How does an antibody grip a surface where greasy side chains sit among flexible, charged ones? This site on a nucleotidyltransferase domain-containing protein from the Terrabacteria group spans a loop, a helix and nearby strands. A binder has to cover its hydrophobic parts while finding partners for any polar groups it cuts off from water.

The target sequence is: MDLRQNVIESIRTLAKRNGVCKVILFGSRARGDNSARSDIDFAASGGNVAKFALDVDEETPALLSYDVVDLDRPVRQELIQDIRRDGVVLFEQQKA

The starting antibody Fv is: VH: QVQLVQSGAEVKKPGSSVKVSCKASGGIFEFRGLQISWVRQAPGQGLEWMGGIIIIFDITNYAQKFQGRVTITADESTSTAYMELSSLRSEDTAVYYCARLDVGGSLNVWGQGTTVTVSS VL: DIQMTQSPSSVSTSVGDRVTITCRASQDINNYLAWYQQKPGKAPKLLIYDADNLQSGVPSRFSGSGSGTDFTLTISTLQPEDFATYYCQQAEDYPLTFGGGTKVDIK

HC and LC mark the antibody's heavy and light chains, and unprefixed residues belong to the target. Numbering runs sequentially along each chain. Each mutant is compared with the parent, the best design so far. All structures and binding effects are computed by a predictive model, not measured.

The first mutant, HC N61R, replaces an asparagine in CDR-H2 that rests against D72. It is predicted to be severely harmful. Arginine looks like a natural partner for aspartate, but no reliable pose emerges. Its long side chain may simply not fit.

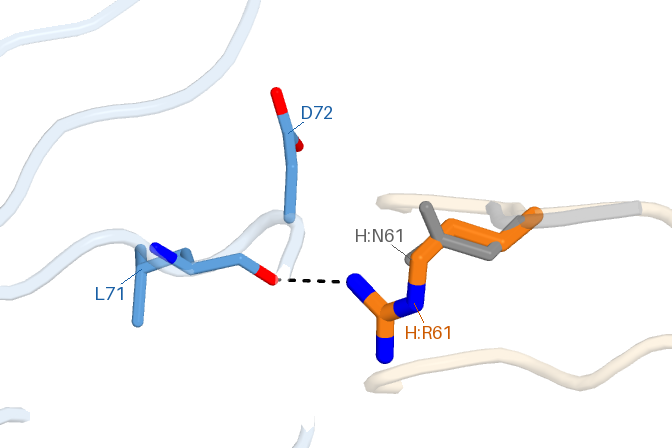
HC N61R near target L71 and D72, with the old side chain gray, the new one orange and target residues blue. In every panel, a dashed line is a polar contact in that particular model; the discussion ignores those that don't recur across predictions.

Next come HC Q35V and HC F57I. The glutamine hydrogen bonds to Q77 and the V75 backbone and touches I80, while the phenylalanine covers I24 and I83 and bonds to K22 through its backbone. The pair is predicted to be very harmful. There is no trustworthy pose to inspect, though valine cannot make glutamine's side-chain hydrogen bonds, which may contribute.

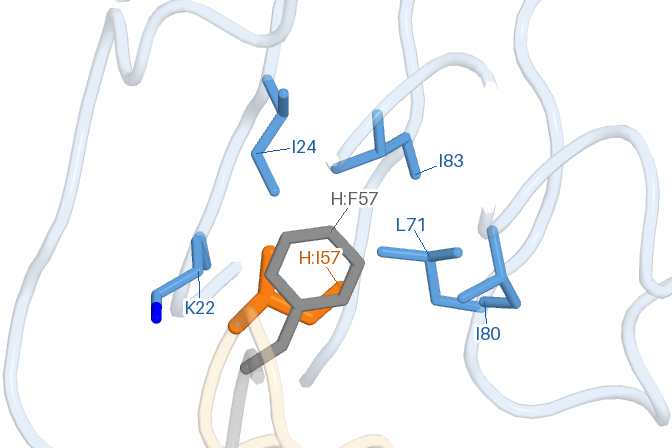
HC F57I among target K22, I24, L71, I80 and I83.

HC F57E removes the same ring from I24 and I83, while LC Y94F takes the hydroxyl off a tyrosine lying along D72, R73 and P74. Together they are predicted to be harmful. LC F94 keeps those contacts, and HC E57 gains a salt bridge to K22 but loses I83. Putting a charge beside hydrophobic residues probably costs more than the bridge returns.

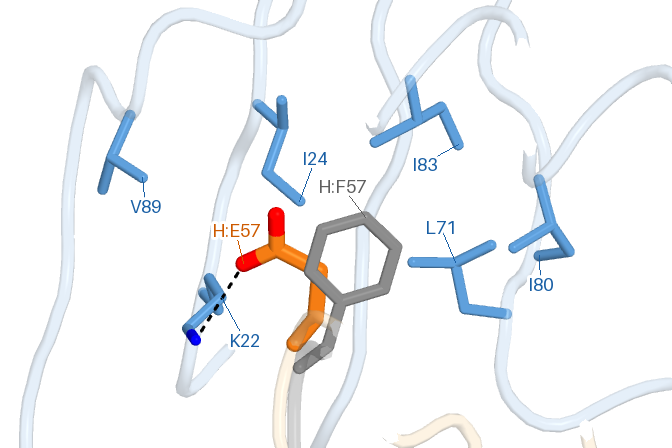
HC F57E with target K22, I24, L71, I80, I83 and V89.

HC R32D reverses a charge at the edge of R84, and HC D102Y replaces an aspartate touching Q77. This mutant is predicted to be harmless, with no gain, so the parent stays. HC D32 forms a salt bridge with R84, and HC Y102 still meets Q77. However, the HC F29 backbone loses its hydrogen bond to R84, perhaps cancelling the benefit.

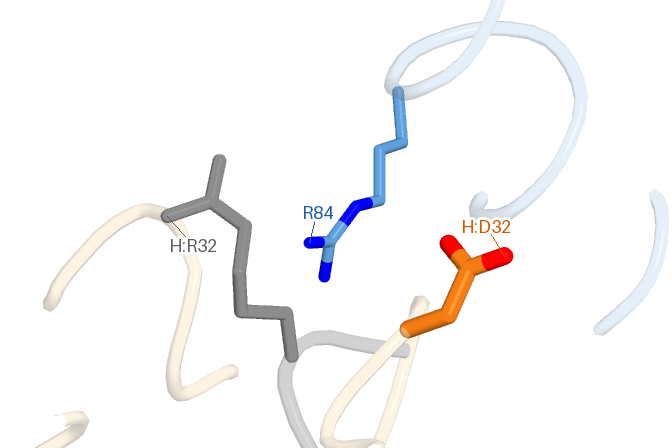
HC R32D beside target R84.

LC D50S changes a CDR-L2 aspartate that only grazes R76. In the prediction it is harmless but no improvement, and it is set aside. The serine has no lasting target contact, while the HC G33 backbone picks up a bond to Q81. The aspartate apparently contributes little in this parent.

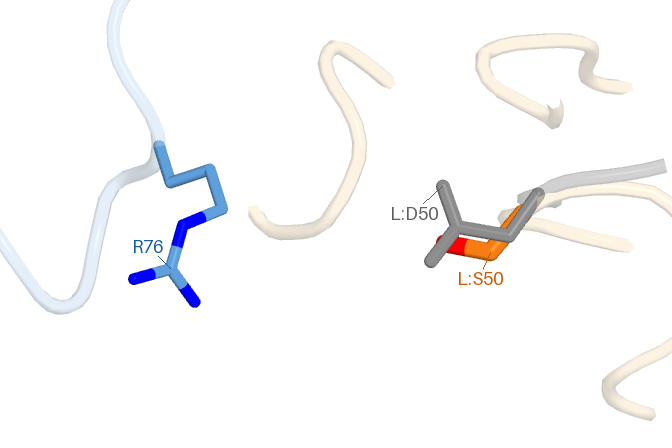
LC D50S beside target R76.

In CDR-H3, HC L101Y enlarges a leucine that just reaches Q77. The substitution is predicted to be helpful, and this mutant becomes the parent. The tyrosine brushes P74, V75 and Q77, contacts too slight to explain the gain.

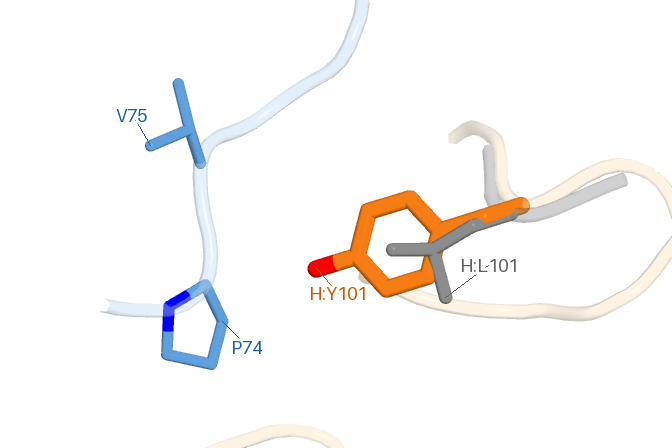
HC L101Y near target P74 and V75.

HC I56V trims a side chain lying against R84, and HC G105L adds one where glycine makes no consistent contact. The combination is predicted to be helpful, and both substitutions join the parent. HC V56 still meets R84, while HC L105 lies across P74, V75 and R76. Covering this partly nonpolar loop is a plausible source of the gain, although neither substitution is tested alone.

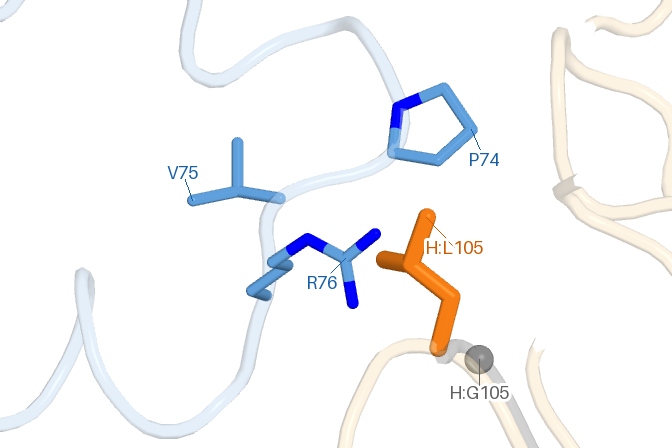
HC G105L with target P74, V75 and R76.

HC R32D returns, this time with HC N61G. The arginine now sits near the like-charged R84, and the asparagine skims L71 and D72. Predicted to be harmless but no better, the pair is not kept. HC D32 makes only glancing contacts, HC G61 makes no steady ones, and HC F29 lets go of R84. The asparagine seems dispensable, suggesting that the earlier trouble at HC 61 comes from what arginine adds.

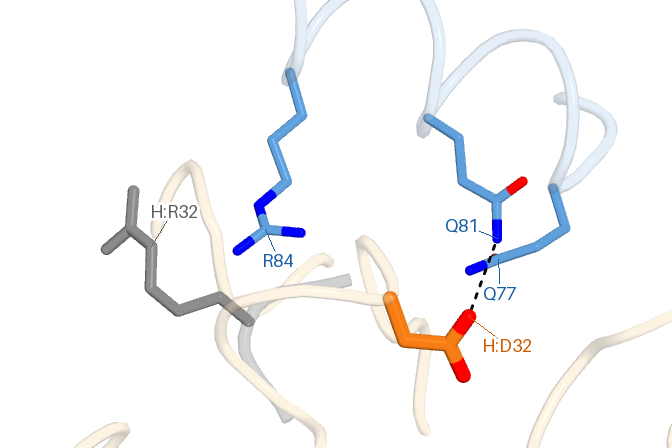
HC R32D near target Q77, Q81 and R84, with the parent overlaid on the new pose.

HC G33L and HC Q35P both alter CDR-H1. The glycine backbone hydrogen bonds to Q77 and Q81, and the glutamine bonds to V75 and Q77. The predicted effect is harmful. Leucine reaches R84 and proline touches I80, but all those hydrogen bonds disappear, as does the hold of HC F29 on R84. Nonpolar contact seems a poor replacement for this polar network.

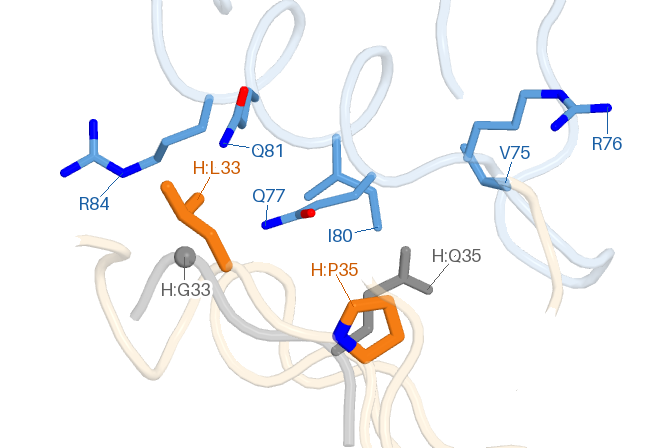
HC G33L and HC Q35P with target V75, R76, Q77, I80, Q81 and R84.

Another mutant pairs HC Q35P, at the glutamine bonded to V75 and Q77, with HC I59T, at an isoleucine nestled against S45 and L71. This one is predicted to be strongly harmful. Proline again keeps only I80, and threonine makes faint contact with S45, L71 and D72. HC Y101 gains a bond to the V75 backbone, apparently too little to offset losses in two separate patches.

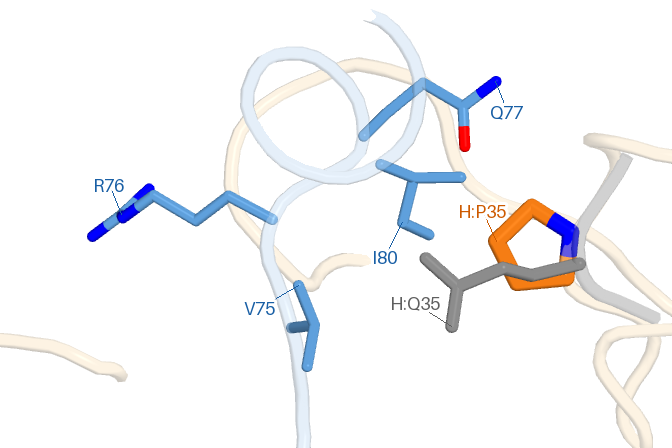
HC Q35P facing target V75, R76, Q77 and I80.

HC G104N gives a side chain to a glycine whose backbone hydrogen bonds to E78 and to the backbone of Q77. It is predicted to be harmful. Those bonds vanish, leaving the asparagine just within reach of R76. Glycine probably permits a close approach or a backbone shape that larger residues cannot match.

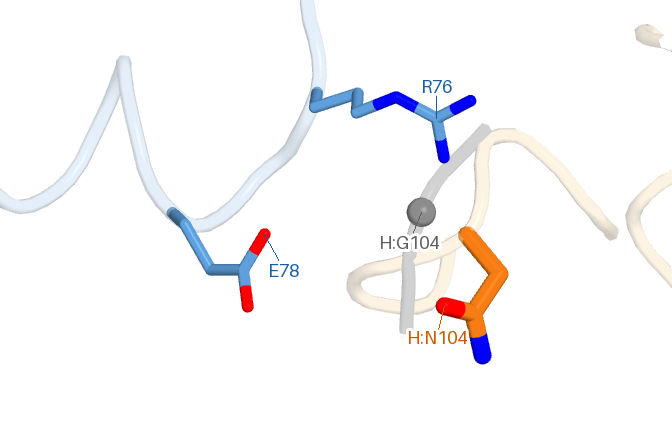
HC G104N near target R76 and E78.

HC G33V alters the glycine bonded to Q77 and Q81, while HC F57V removes a ring that now contacts I24, L71, I80 and I83. The two are predicted to be harmless, without an advantage, and the parent stands. HC V33 keeps the Q77 bond and touches R84, while HC V57 keeps I24 and bonds to K22 through its backbone. HC F29 loses R84, but a new salt bridge from HC E30 to that arginine may help compensate.

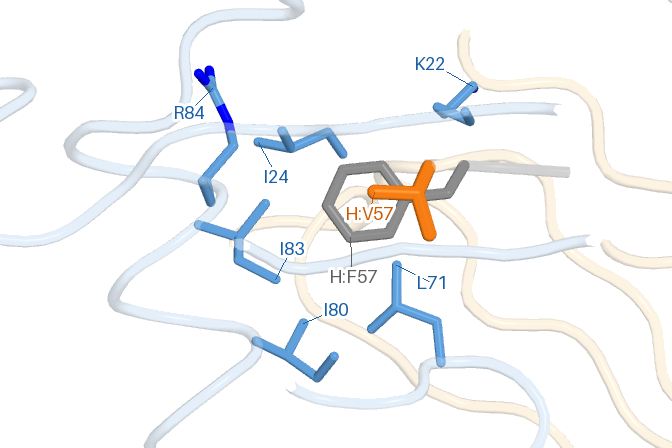
HC F57V with target K22, I24, L71, I80, I83 and R84.

HC R32H replaces the arginine near R84, and HC I59Y puts a ring where isoleucine meets S45 and L71. The model finds this very harmful. The histidine rests against R84, while the tyrosine contacts L71 and D72 but no longer S45. That spot may prefer a compact aliphatic side chain, though the histidine could share the blame.

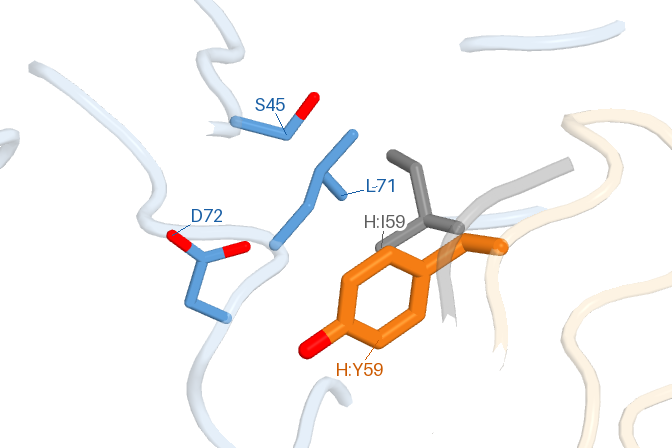
HC I59Y beside target S45, L71 and D72.

Back in CDR-H3, HC D102N changes an aspartate now lightly touching Q77, and HC G104D changes the glycine bonded to Q77 and E78. The result is predicted to be harmful. HC N102 behaves much as the aspartate does, but HC D104 loses the backbone bonds and merely brushes R76. The resemblance to HC G104N points to the missing glycine.

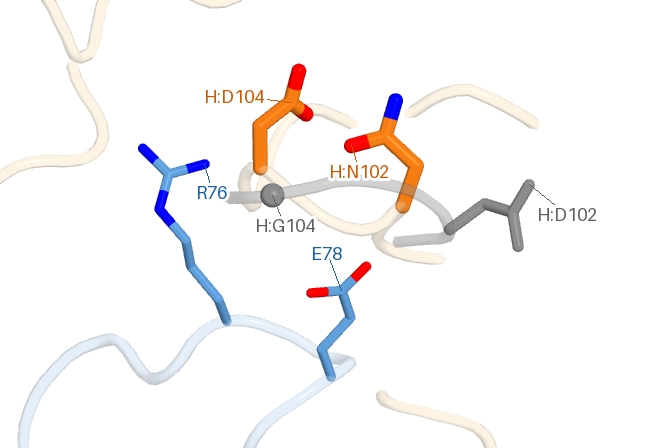
HC G104D and HC D102N with target R76 and E78.

HC F29P replaces a residue that holds R84 through both packing and a backbone hydrogen bond, and HC Q35R lengthens the side chain facing V75, Q77 and I80. Together they are predicted to be severely harmful. Proline has no stable contact, and arginine keeps only the bond to the V75 backbone. Loosening the grip on both ends of this helical stretch is a likely cause.

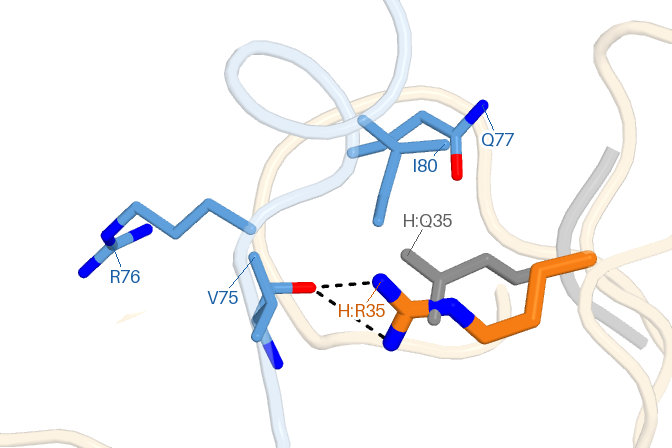
HC Q35R facing target V75, R76, Q77 and I80.

HC G104A adds a methyl group to the glycine bonded to Q77 and E78, while HC L105K puts a charge in place of the leucine covering P74, V75 and R76. The predicted outcome is highly harmful. Alanine loses the backbone bonds, lysine finds no steady partner, and HC Q35 loses its bond to Q77. Even a methyl may be too much at HC 104, and R76 may repel the lysine.

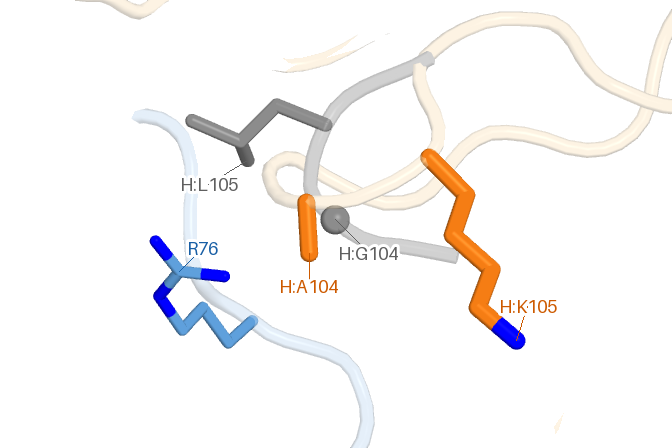
HC L105K and HC G104A near target R76, with the parent overlaid on the new pose.

On the light chain, LC Y32Q replaces a tyrosine at the fringe of R76, and LC D93L replaces an aspartate salt-bridged to R73. The mutant is predicted to be harmless, about level with the parent, and is not carried forward. Glutamine hydrogen bonds to R76, and leucine lies against R73. These contacts may roughly repay the lost bridge.

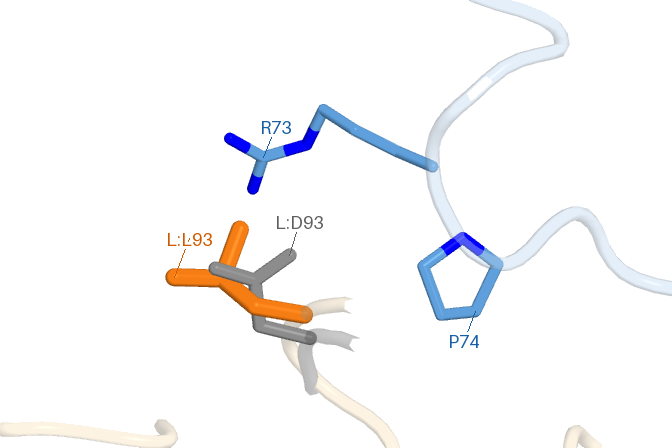
LC D93L beside target R73 and P74.

HC F29T puts a small polar residue where phenylalanine leans on and bonds to R84, and HC Y101L restores the original leucine where tyrosine grazes Q77. The pair is predicted to be helpful and becomes the parent. HC T29 keeps the backbone bond to R84 without the packing, and HC L101 remains marginal. The contacts do not explain the gain, but neither ring appears necessary in this background.

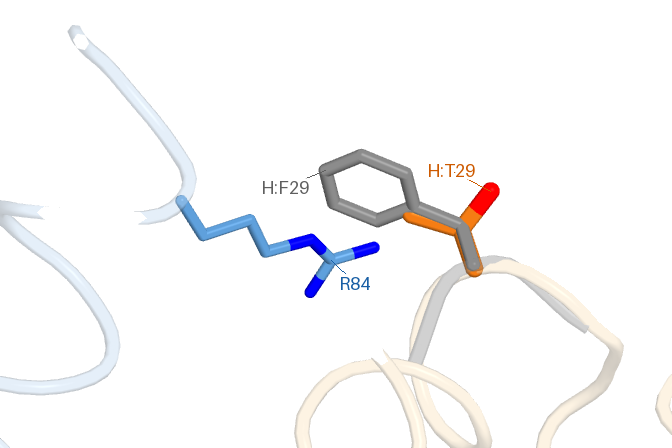
HC F29T beside target R84.

That mutant is the best design overall, with a confidently modelled interface and far better predicted binding than the start. Because HC 101 is back to leucine, it differs only by HC F29T, HC I56V and HC G105L.

Its sequence is: VH: QVQLVQSGAEVKKPGSSVKVSCKASGGITEFRGLQISWVRQAPGQGLEWMGGIIIVFDITNYAQKFQGRVTITADESTSTAYMELSSLRSEDTAVYYCARLDVGLSLNVWGQGTTVTVSS VL: DIQMTQSPSSVSTSVGDRVTITCRASQDINNYLAWYQQKPGKAPKLLIYDADNLQSGVPSRFSGSGSGTDFTLTISTLQPEDFATYYCQQAEDYPLTFGGGTKVDIK

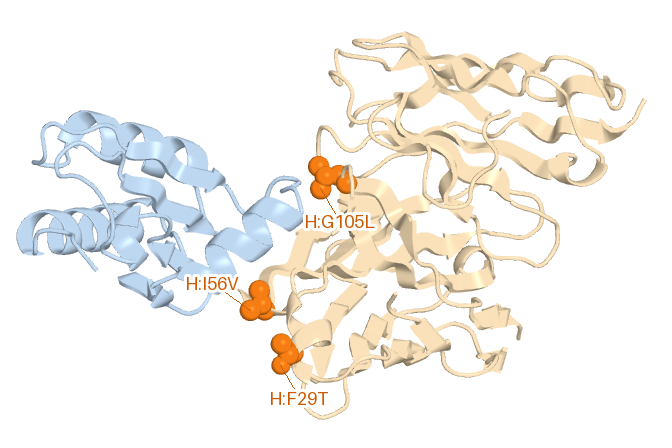
The final complex, with the target pale blue, the antibody pale orange and side chains that differ from the start as orange spheres.

What does this target want? Around V75, Q77 and E78, the predictions favor well-placed hydrogen bonds, made by glutamine at HC 35 and the backbone of glycine at HC 104. Every mutant that alters either fares worse, though only the glycine is tested alone. Farther along the helix, the backbones of HC G33 and HC T29 reach Q81 and R84.

Around that polar center, they favor aliphatic side chains: leucine at HC 105 over P74 to R76, isoleucine at HC 59 against S45 and L71, and valine at HC 56 beside R84. HC 57 suits a hydrophobic residue against I24, with phenylalanine retained and valine tolerated in one pairing. The light chain meets R73 and R76 with acidic and aromatic residues and appears more forgiving.

The predictions argue against arginine at HC 61 and, on evidence from paired substitutions, against charge at HC 57 or HC 105 and threonine or tyrosine at HC 59. No mutant that builds a salt bridge from a substituted residue comes out ahead, so the better modelled bet is to preserve the central hydrogen bonds and cover the nonpolar surface beside them.